Biochemist: A tryptophan sits on a loop beside the paired cysteines of our target, thioredoxin. What does a minibinder need to recognize the surface around it?

The target sequence is MAIEATPANFDEQLGGPMTLVDFWADWCGPCKIMAPVLEQLEQEFGDRIKFVQFDVEQSETIPQRYKVMSIPSLVLFKDGVAKEKVTGIYPKEKLAHYLNRKLAEEK

The starting binder is DLKYKYFVYQLVEYFVHYGQPIPSPEQLKKDGYSKEDLEEYRKFAKKNPELYKKYEKEGEEMLKEMKDFKHLN

Here is the predicted structure of the unmutated complex.
Amino acid sequence: MAIEATPANFDEQLGGPMTLVDFWADWCGPCKIMAPVLEQLEQEFGDRIKFVQFDVEQSETIPQRYKVMSIPSLVLFKDGVAKEKVTGIYPKEKLAHYLNRKLAEEK
Amino acid sequence: DLKYKYFVYQLVEYFVHYGQPIPSPEQLKKDGYSKEDLEEYRKFAKKNPELYKKYEKEGEEMLKEMKDFKHLN
Repeated sequence: MAIEATPANFDEQLGGPMTLVDFWADWCGPCKIMAPVLEQLEQEFGDRIKFVQFDVEQSETIPQRYKVMSIPSLVLFKDGVAKEKVTGIYPKEKLAHYLNRKLAEEK
Repeated sequence: DLKYKYFVYQLVEYFVHYGQPIPSPEQLKKDGYSKEDLEEYRKFAKKNPELYKKYEKEGEEMLKEMKDFKHLN
């Protein structure tokens, strides 16, 4: 299960080598399409990538810090540093390919 | 309200990044927006033209400051 981050503990969640943060909200229709996809990806990649979710209703500051304009947005962190932002809805296979490529780049 | 802000930002992002007109209601429905959501957003825009324009301008400014926006093909 993805970790539900809060404003107080958000930075602590970024402590590993690779973290994927999902910025979402209850009222976001596209987020509901992506939620099951991200659950499946966590099952596949959770031993290598830490999956975190952040409900944007908690704070406007944290999404703005990472220039999250639309939701859902996935921000990929490497060693606590934001590297890429992926916005929109994708099938599991496309996101799995993306994550495999990013993991191969880590070597 | 925060959901309207993010919706307007998404419209700005679609227009700027894809060079396309605002997506049709059918495309928005495929993207997970219900018919009720779209009607609610339409009412917001009509009732709050100044706030809509504010969010639109904020979205445009944020896109100018971004280096790369990644969209998976």

Structural biologist: All structures and binding effects here are computed, not measured. The starting binder has no reliable placement on the target.

Biochemist: Then Y6->R + G59->Y + K70->E, in binder helix 1, helix 4 and the tail loop, has no known contacts to replace. What is the predicted effect on binding?

Structural biologist: Decline. The placement remains uncertain, so contacts cannot explain it.

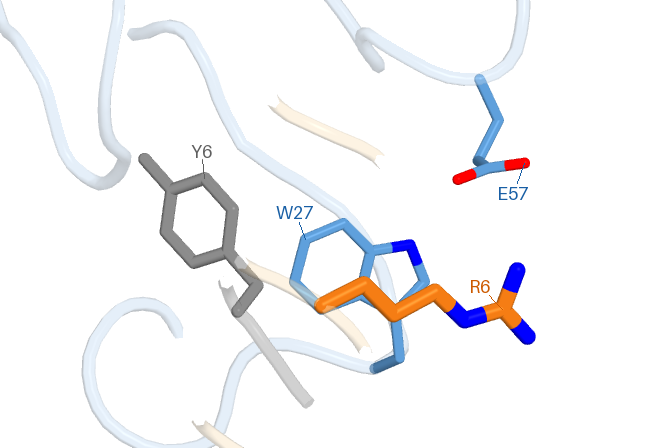
Y6->R near target W27 and E57, with the old binder laid onto the new pose, the old side chain gray, the new one orange and target residues blue. Each close-up shows one of several predicted models, with close polar atoms joined by dashes; the text goes by what most predictions agree on, which may be fewer bonds.

Biochemist: Does L2->E + E65->Y + M66->F, in the same segments of the unplaced starting binder, leave affinity intact?

Structural biologist: No, predicted affinity drops, again without a dependable pose to interpret.

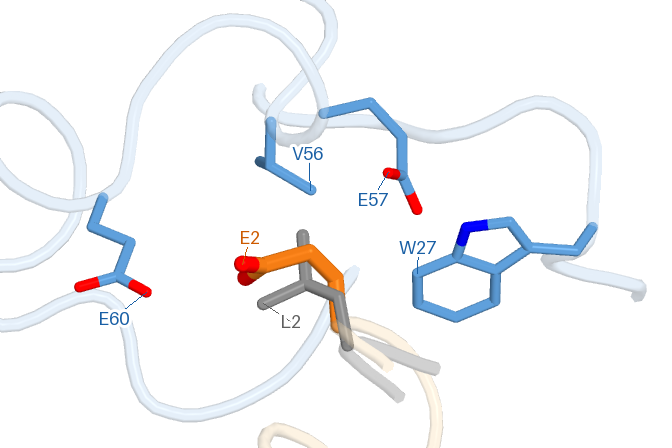
L2->E with target W27, V56, E57 and E60.

Biochemist: Suppose I say that L63->A + M66->D + D68->N, in helix 4 and the tail of the starting binder, impairs recognition. True?

Structural biologist: Not true; predicted recognition improves, and this becomes the best design so far. A defined pose appears. Binder A63 rests on target M69, while D66 lies against target K67 and forms a salt bridge with K85. Binder N68 meets target K83 and E84 and makes a backbone-to-backbone hydrogen bond with K85. Moving an acid away from E84 and toward those lysines may help, though no substitution is tested alone.

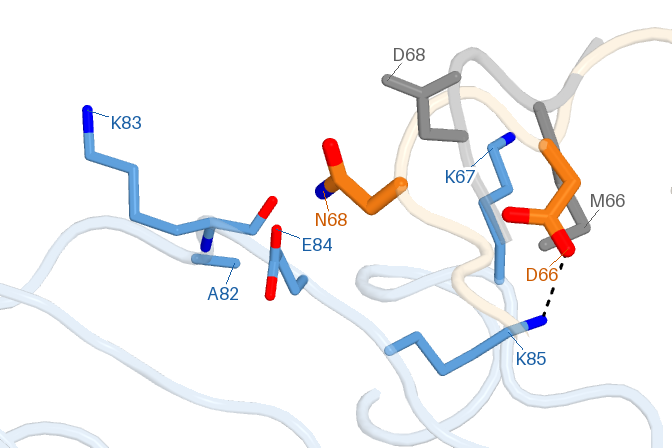
D68->N + M66->D with target K67, E84 and K85, the old binder laid onto the new pose.

Biochemist: Building on that, take Q10->N + D31->Q + L38->I + G59->A, one in each helix. Binder Q10 touches target S70, D31 skims the patch around target P30, G59 grazes target M69, and L38 has no stable contact. What affinity change is expected?

Structural biologist: An increase, so these carry forward. Binder N10 hydrogen-bonds to target S70, and E13 gains a bond to that serine's backbone. Binder Q31 and A59 stay marginal, and I38 stays uninvolved. The shorter amide plausibly fits the serine better, though the gain belongs to the whole set.

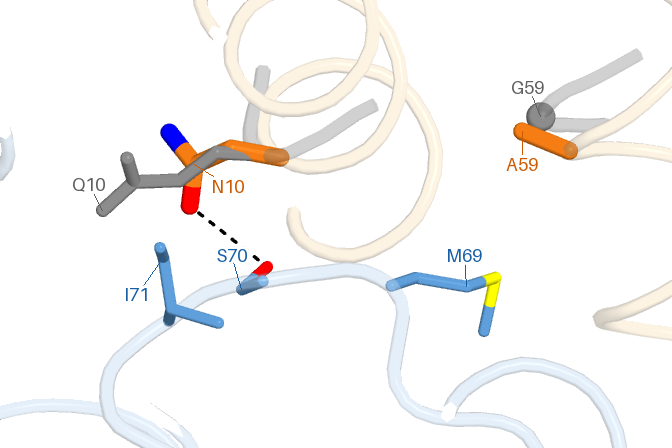
Q10->N + G59->A with target M69, S70 and I71.

Biochemist: Binder E13, in helix 1, engages target M69, S70 and K85. In the binder's loops, G32 and Y33 lie by target P30, and N68 follows target A82 to K85. Is E13->H + G32->F + Y33->I + N68->M harmful or helpful?

Structural biologist: Harmful, in the model. Binder H13 loses the serine hydrogen bonds and the salt bridge, and I33 leaves target P30. These losses probably outweigh the new packing of F32 on target P30, I33 and I89. Binder M68 keeps the backbone pairing.

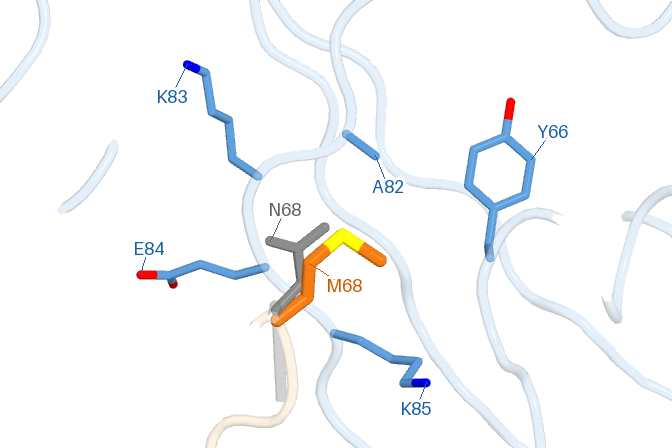
N68->M with target Y66 and A82 through K85.

Biochemist: Could K30->E + D66->N + L72->D boost binding? Binder K30, in helix 2, brushes target I89, D66 pairs with target K85, and the tail's L72 nestles among target V86, Y90, K94 and Y98.

Structural biologist: No, predicted binding falls. The pose shifts, N66 loses the salt bridge, and D72 finds no lasting partner. A small acid probably suits that largely hydrophobic patch poorly.

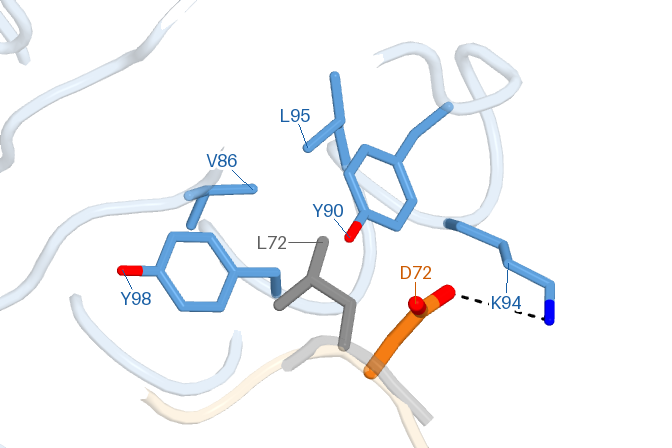
L72->D with target V86, Y90, K94, L95 and Y98.

Biochemist: Binder E65 forms a salt bridge with target K67, while Q31 only grazes target P30 and I89, and F69 target K85 and T87. Give me a verdict on the prediction on Q31->M + E65->Y + F69->Y.

Structural biologist: Decline. Binder Y65 gives up the salt bridge, while M31 and Y69 remain peripheral. The lost charge pair may matter, as may the hydrogen bonds to target S70 that N10 and E13 shed.

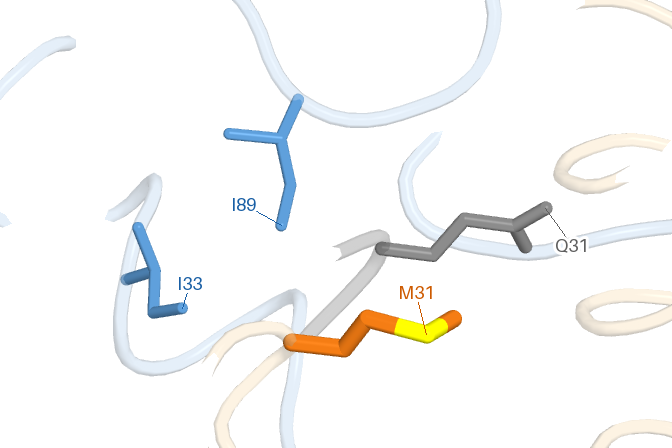
Q31->M with target I33 and I89.

Biochemist: Does Y6->W + Y9->V + F69->S preserve affinity? In helix 1, Y6 sits against target W27, V56, M69 and I71, and Y9 against M69. Binder F69 is marginal.

Structural biologist: No, computed affinity drops. Binder W6 reaches further, to target P63 and V68, and S69 hydrogen-bonds to target T87. But V9 nearly leaves target M69, and N10 loses its bond to target S70. The larger ring may unsettle its neighbours, so a wider footprint need not mean a better fit.

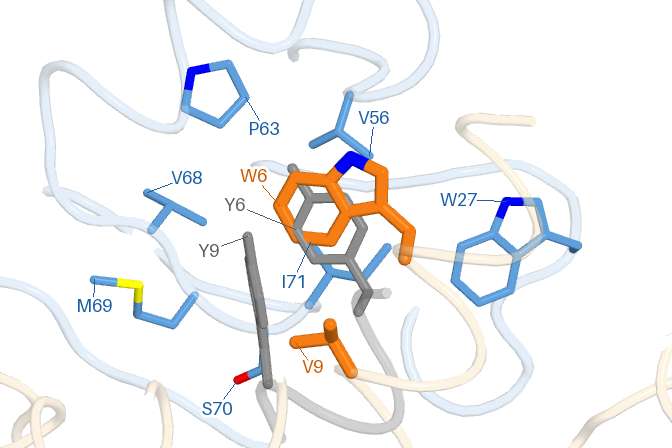
Y6->W + Y9->V with target W27, V56, P63, M69 and I71.

Biochemist: Binder L2 touches target W27, V56, E57 and E60. Binder Y9, E13 and, faintly, A59 meet target M69, with E13 also bonding to S70 and K85. True or false: L2->Y + Y9->F + E13->R + A59->V impairs recognition?

Structural biologist: True, and the predicted loss is large. This candidate has no trustworthy pose. Reversing the charge beside target K85 is a plausible cause, but there are no contacts to check.

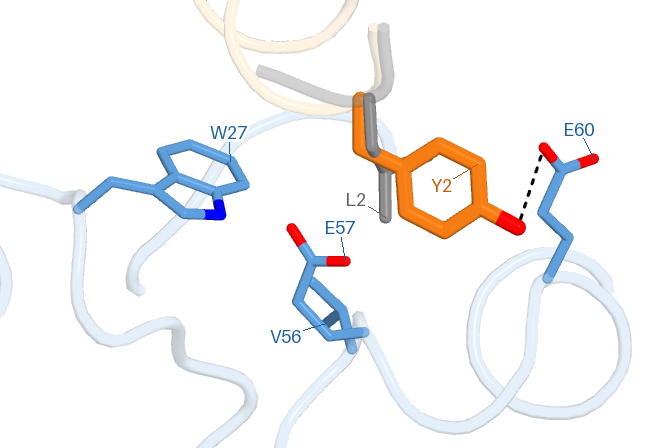
L2->Y with target W27, V56, E57 and E60.

Biochemist: What affinity change is expected for L2->H + Y33->D + N68->R + K70->N? Binder L2 has those same partners and Y33 leans on target P30. Binder N68 and K70 both pair with the backbone of target K85, although K70 lies near the like-charged target R101.

Structural biologist: A decrease. The backbone pairing survives, and H2 and N70 gain hydrogen bonds. However, H2 leaves target W27, D33 leaves target P30, and binder K5 loses its salt bridge to target E60. The new polar contacts apparently fail to compensate.

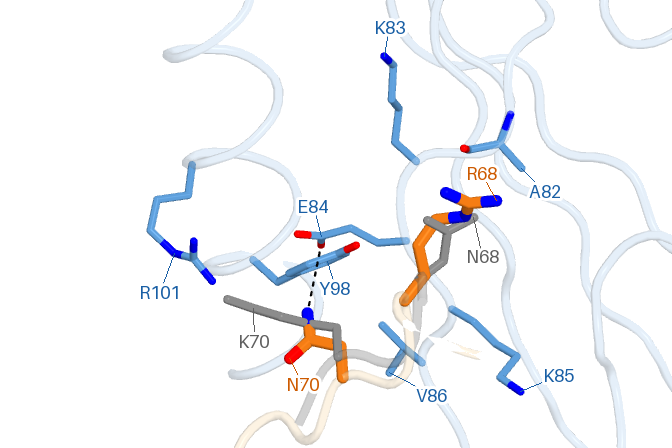
K70->N + N68->R with target K83, E84, K85, V86 and R101.

Biochemist: Does Y6->T + K70->W + L72->W help or harm the complex? Binder Y6 spans target W27 and M69, K70 lies on target E84 and V86, and L72 occupies the patch by target Y98.

Structural biologist: It is predicted to harm it. Binder T6 loses target V56 and M69, and W70 retains only its backbone bond. Binder W72 gains a backbone bond to target Y90 but misses V86 and Y98. Shape seems to matter more than hydrophobic bulk.

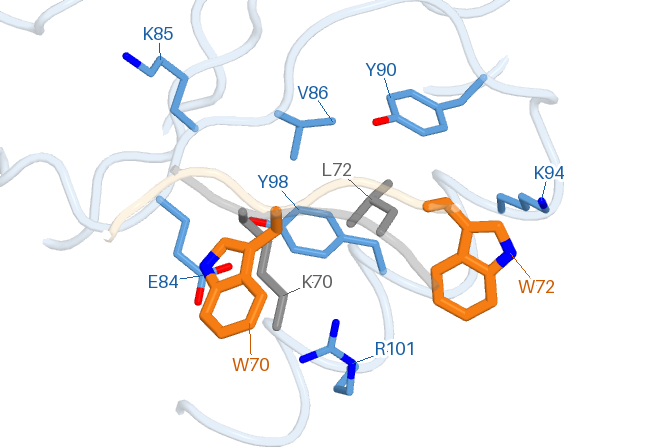
K70->W + L72->W with target E84, V86, Y90, K94 and Y98.

Biochemist: Could L2->V + M62->K + H71->N strengthen binding? Binder L2 lies by target W27 and V56, M62 in helix 4 touches target Q64, K67 and M69, and the tail's H71 skims target Y90.

Structural biologist: No, modelled binding weakens. Binder V2 hardly reaches the target, K62 keeps only M69, and N71 stays marginal. Placing a lysine near target K67 may add repulsion to the lost packing.

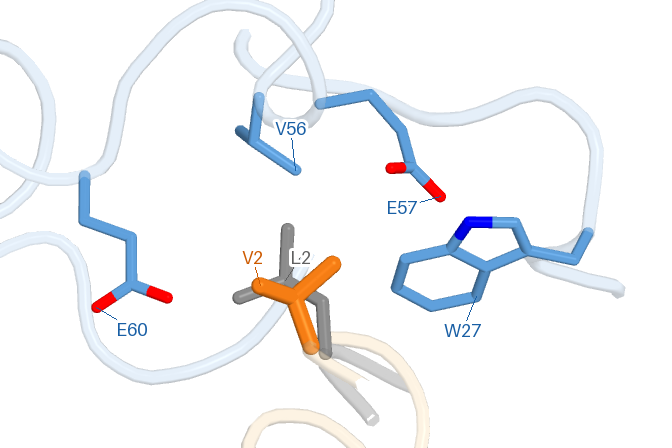
L2->V with target W27, V56, E57 and E60.

Biochemist: Consider L2->N + K5->R + Y41->F + L72->E. The leucines cover their patches at target V56 and V86, K5 pairs with target E60, and Y41 in helix 3 has no regular partner. The prediction?

Structural biologist: Decline. The pose moves, and binder N10 and E13 lose their bonds to target S70. Binder R5 keeps the salt bridge, N2 bonds to the backbone of target V56, F41 reaches target W27, and E72 pairs with target K94. That probably cannot replace the leucines' packing and the serine bonds.

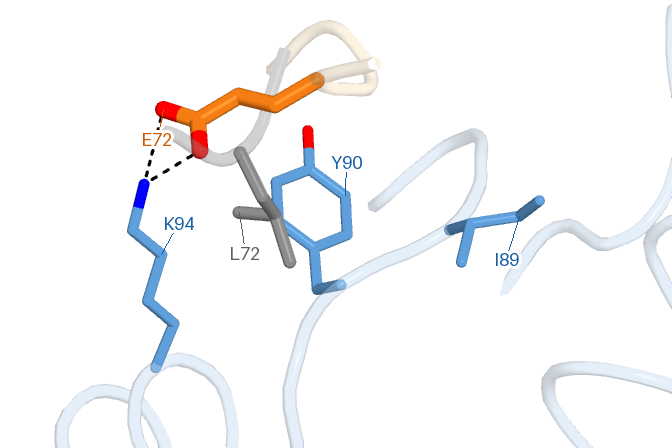
L72->E with target I89, Y90 and K94, the old binder laid onto the new pose.

Biochemist: Does Y18->N + P21->K + Y41->F leave affinity intact? In the loop after helix 1, Y18 brushes target T87 and Y90, while P21, like Y41, makes no persistent contact.

Structural biologist: Predicted affinity actually rises sharply, making this the best design so far. The contacts do not explain it: none of the new residues steadily touches the target, and binder L2 even loses target W27 and V56. An effect on the binder's own fold is possible.

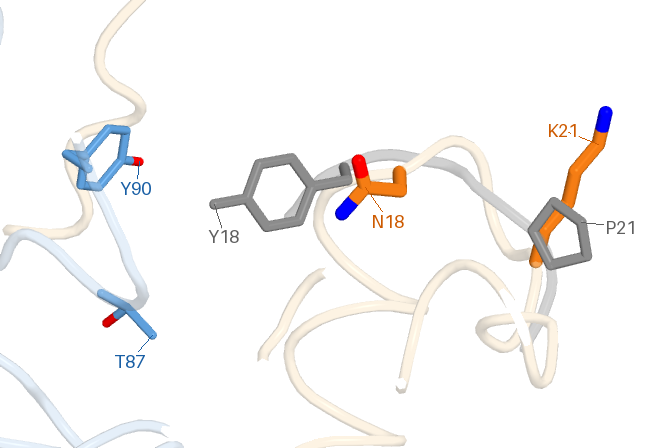
Y18->N + P21->K with target T87 and Y90.

Biochemist: On that design, H17->R + Q27->E + K46->L changes residues in helices 1, 2 and 3 that lack stable target contacts. Is it true that recognition suffers?

Structural biologist: True, and severely, by the prediction. Binder R17 hydrogen-bonds to target Y90 and the T87 backbone, but E13 loses its salt bridge, and both E13 and N10 lose bonds to target S70. The arginine may draw helix 1 away from better interactions.

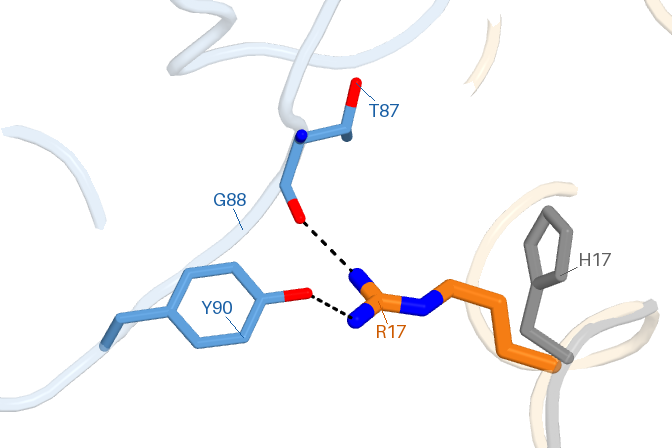
H17->R with target T87, G88 and Y90, the old binder laid onto the new pose.

Biochemist: Is K3->R + E13->R + G32->A helpful or harmful? Binder K3, in helix 1, rests on target W27, E13 bonds to target S70 and K85, and G32 grazes target P30.

Structural biologist: Very harmful, as computed. Binder R3 keeps target W27 and A32 settles on target P30, but R13 retains only target M69. Histidine at this position loses the same polar bonds, which suggests the acid matters, although it never changes alone.

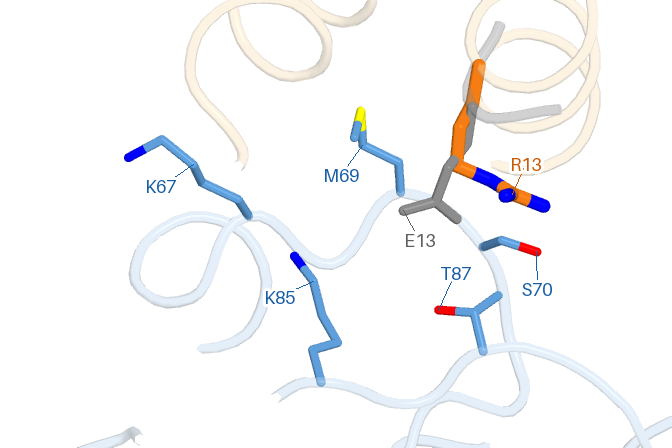
E13->R with target K67, M69, S70, K85 and T87.

Biochemist: Which design is best overall?

Structural biologist: The one combining L63->A + M66->D + D68->N, then Q10->N + D31->Q + L38->I + G59->A, then Y18->N + P21->K + Y41->F. It has a confidently modelled interface and is predicted to bind far better than the start.

Its sequence is DLKYKYFVYNLVEYFVHNGQKIPSPEQLKKQGYSKEDIEEFRKFAKKNPELYKKYEKEAEEMAKEDKNFKHLN

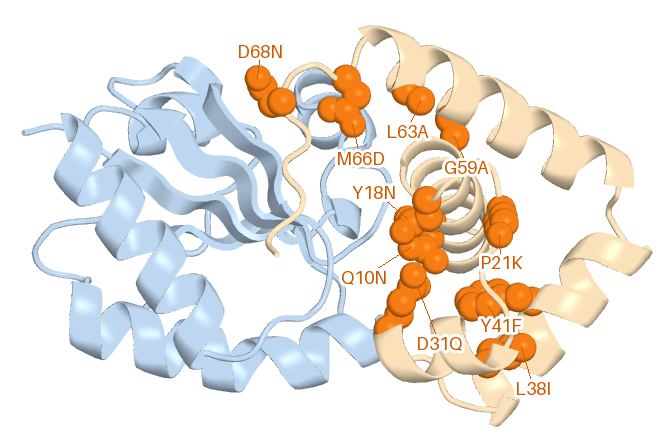
The whole final complex, with the target pale blue, the binder pale orange and side chains that differ from the start as orange spheres.

Biochemist: So what does this target want from a binder?

Structural biologist: The substitutions come in groups, so individual preferences are inferences. Along binder helix 1, the predictions favor L2 and a positive residue at 5 beside target E60, with tyrosines at 6 and 9 covering the hydrophobic surface around target W27 and M69. They also favor a short amide at 10 for target S70, and glutamate at 13 linking that serine to K85.

Further along the binder, they favor methionine at 62, acids at 65 and 66 near target K67 and K85, backbone pairing from 68 and 70 to the target's K85 strand, and leucine at 72 against target V86, Y90 and Y98. Away from the interface, binder N18, K21 and F41 are favored as a set.

They disfavor replacing the acid at binder position 13, putting acids or tryptophan at 72, and gaining bulk or peripheral hydrogen bonds at the expense of the network around target S70 and K85.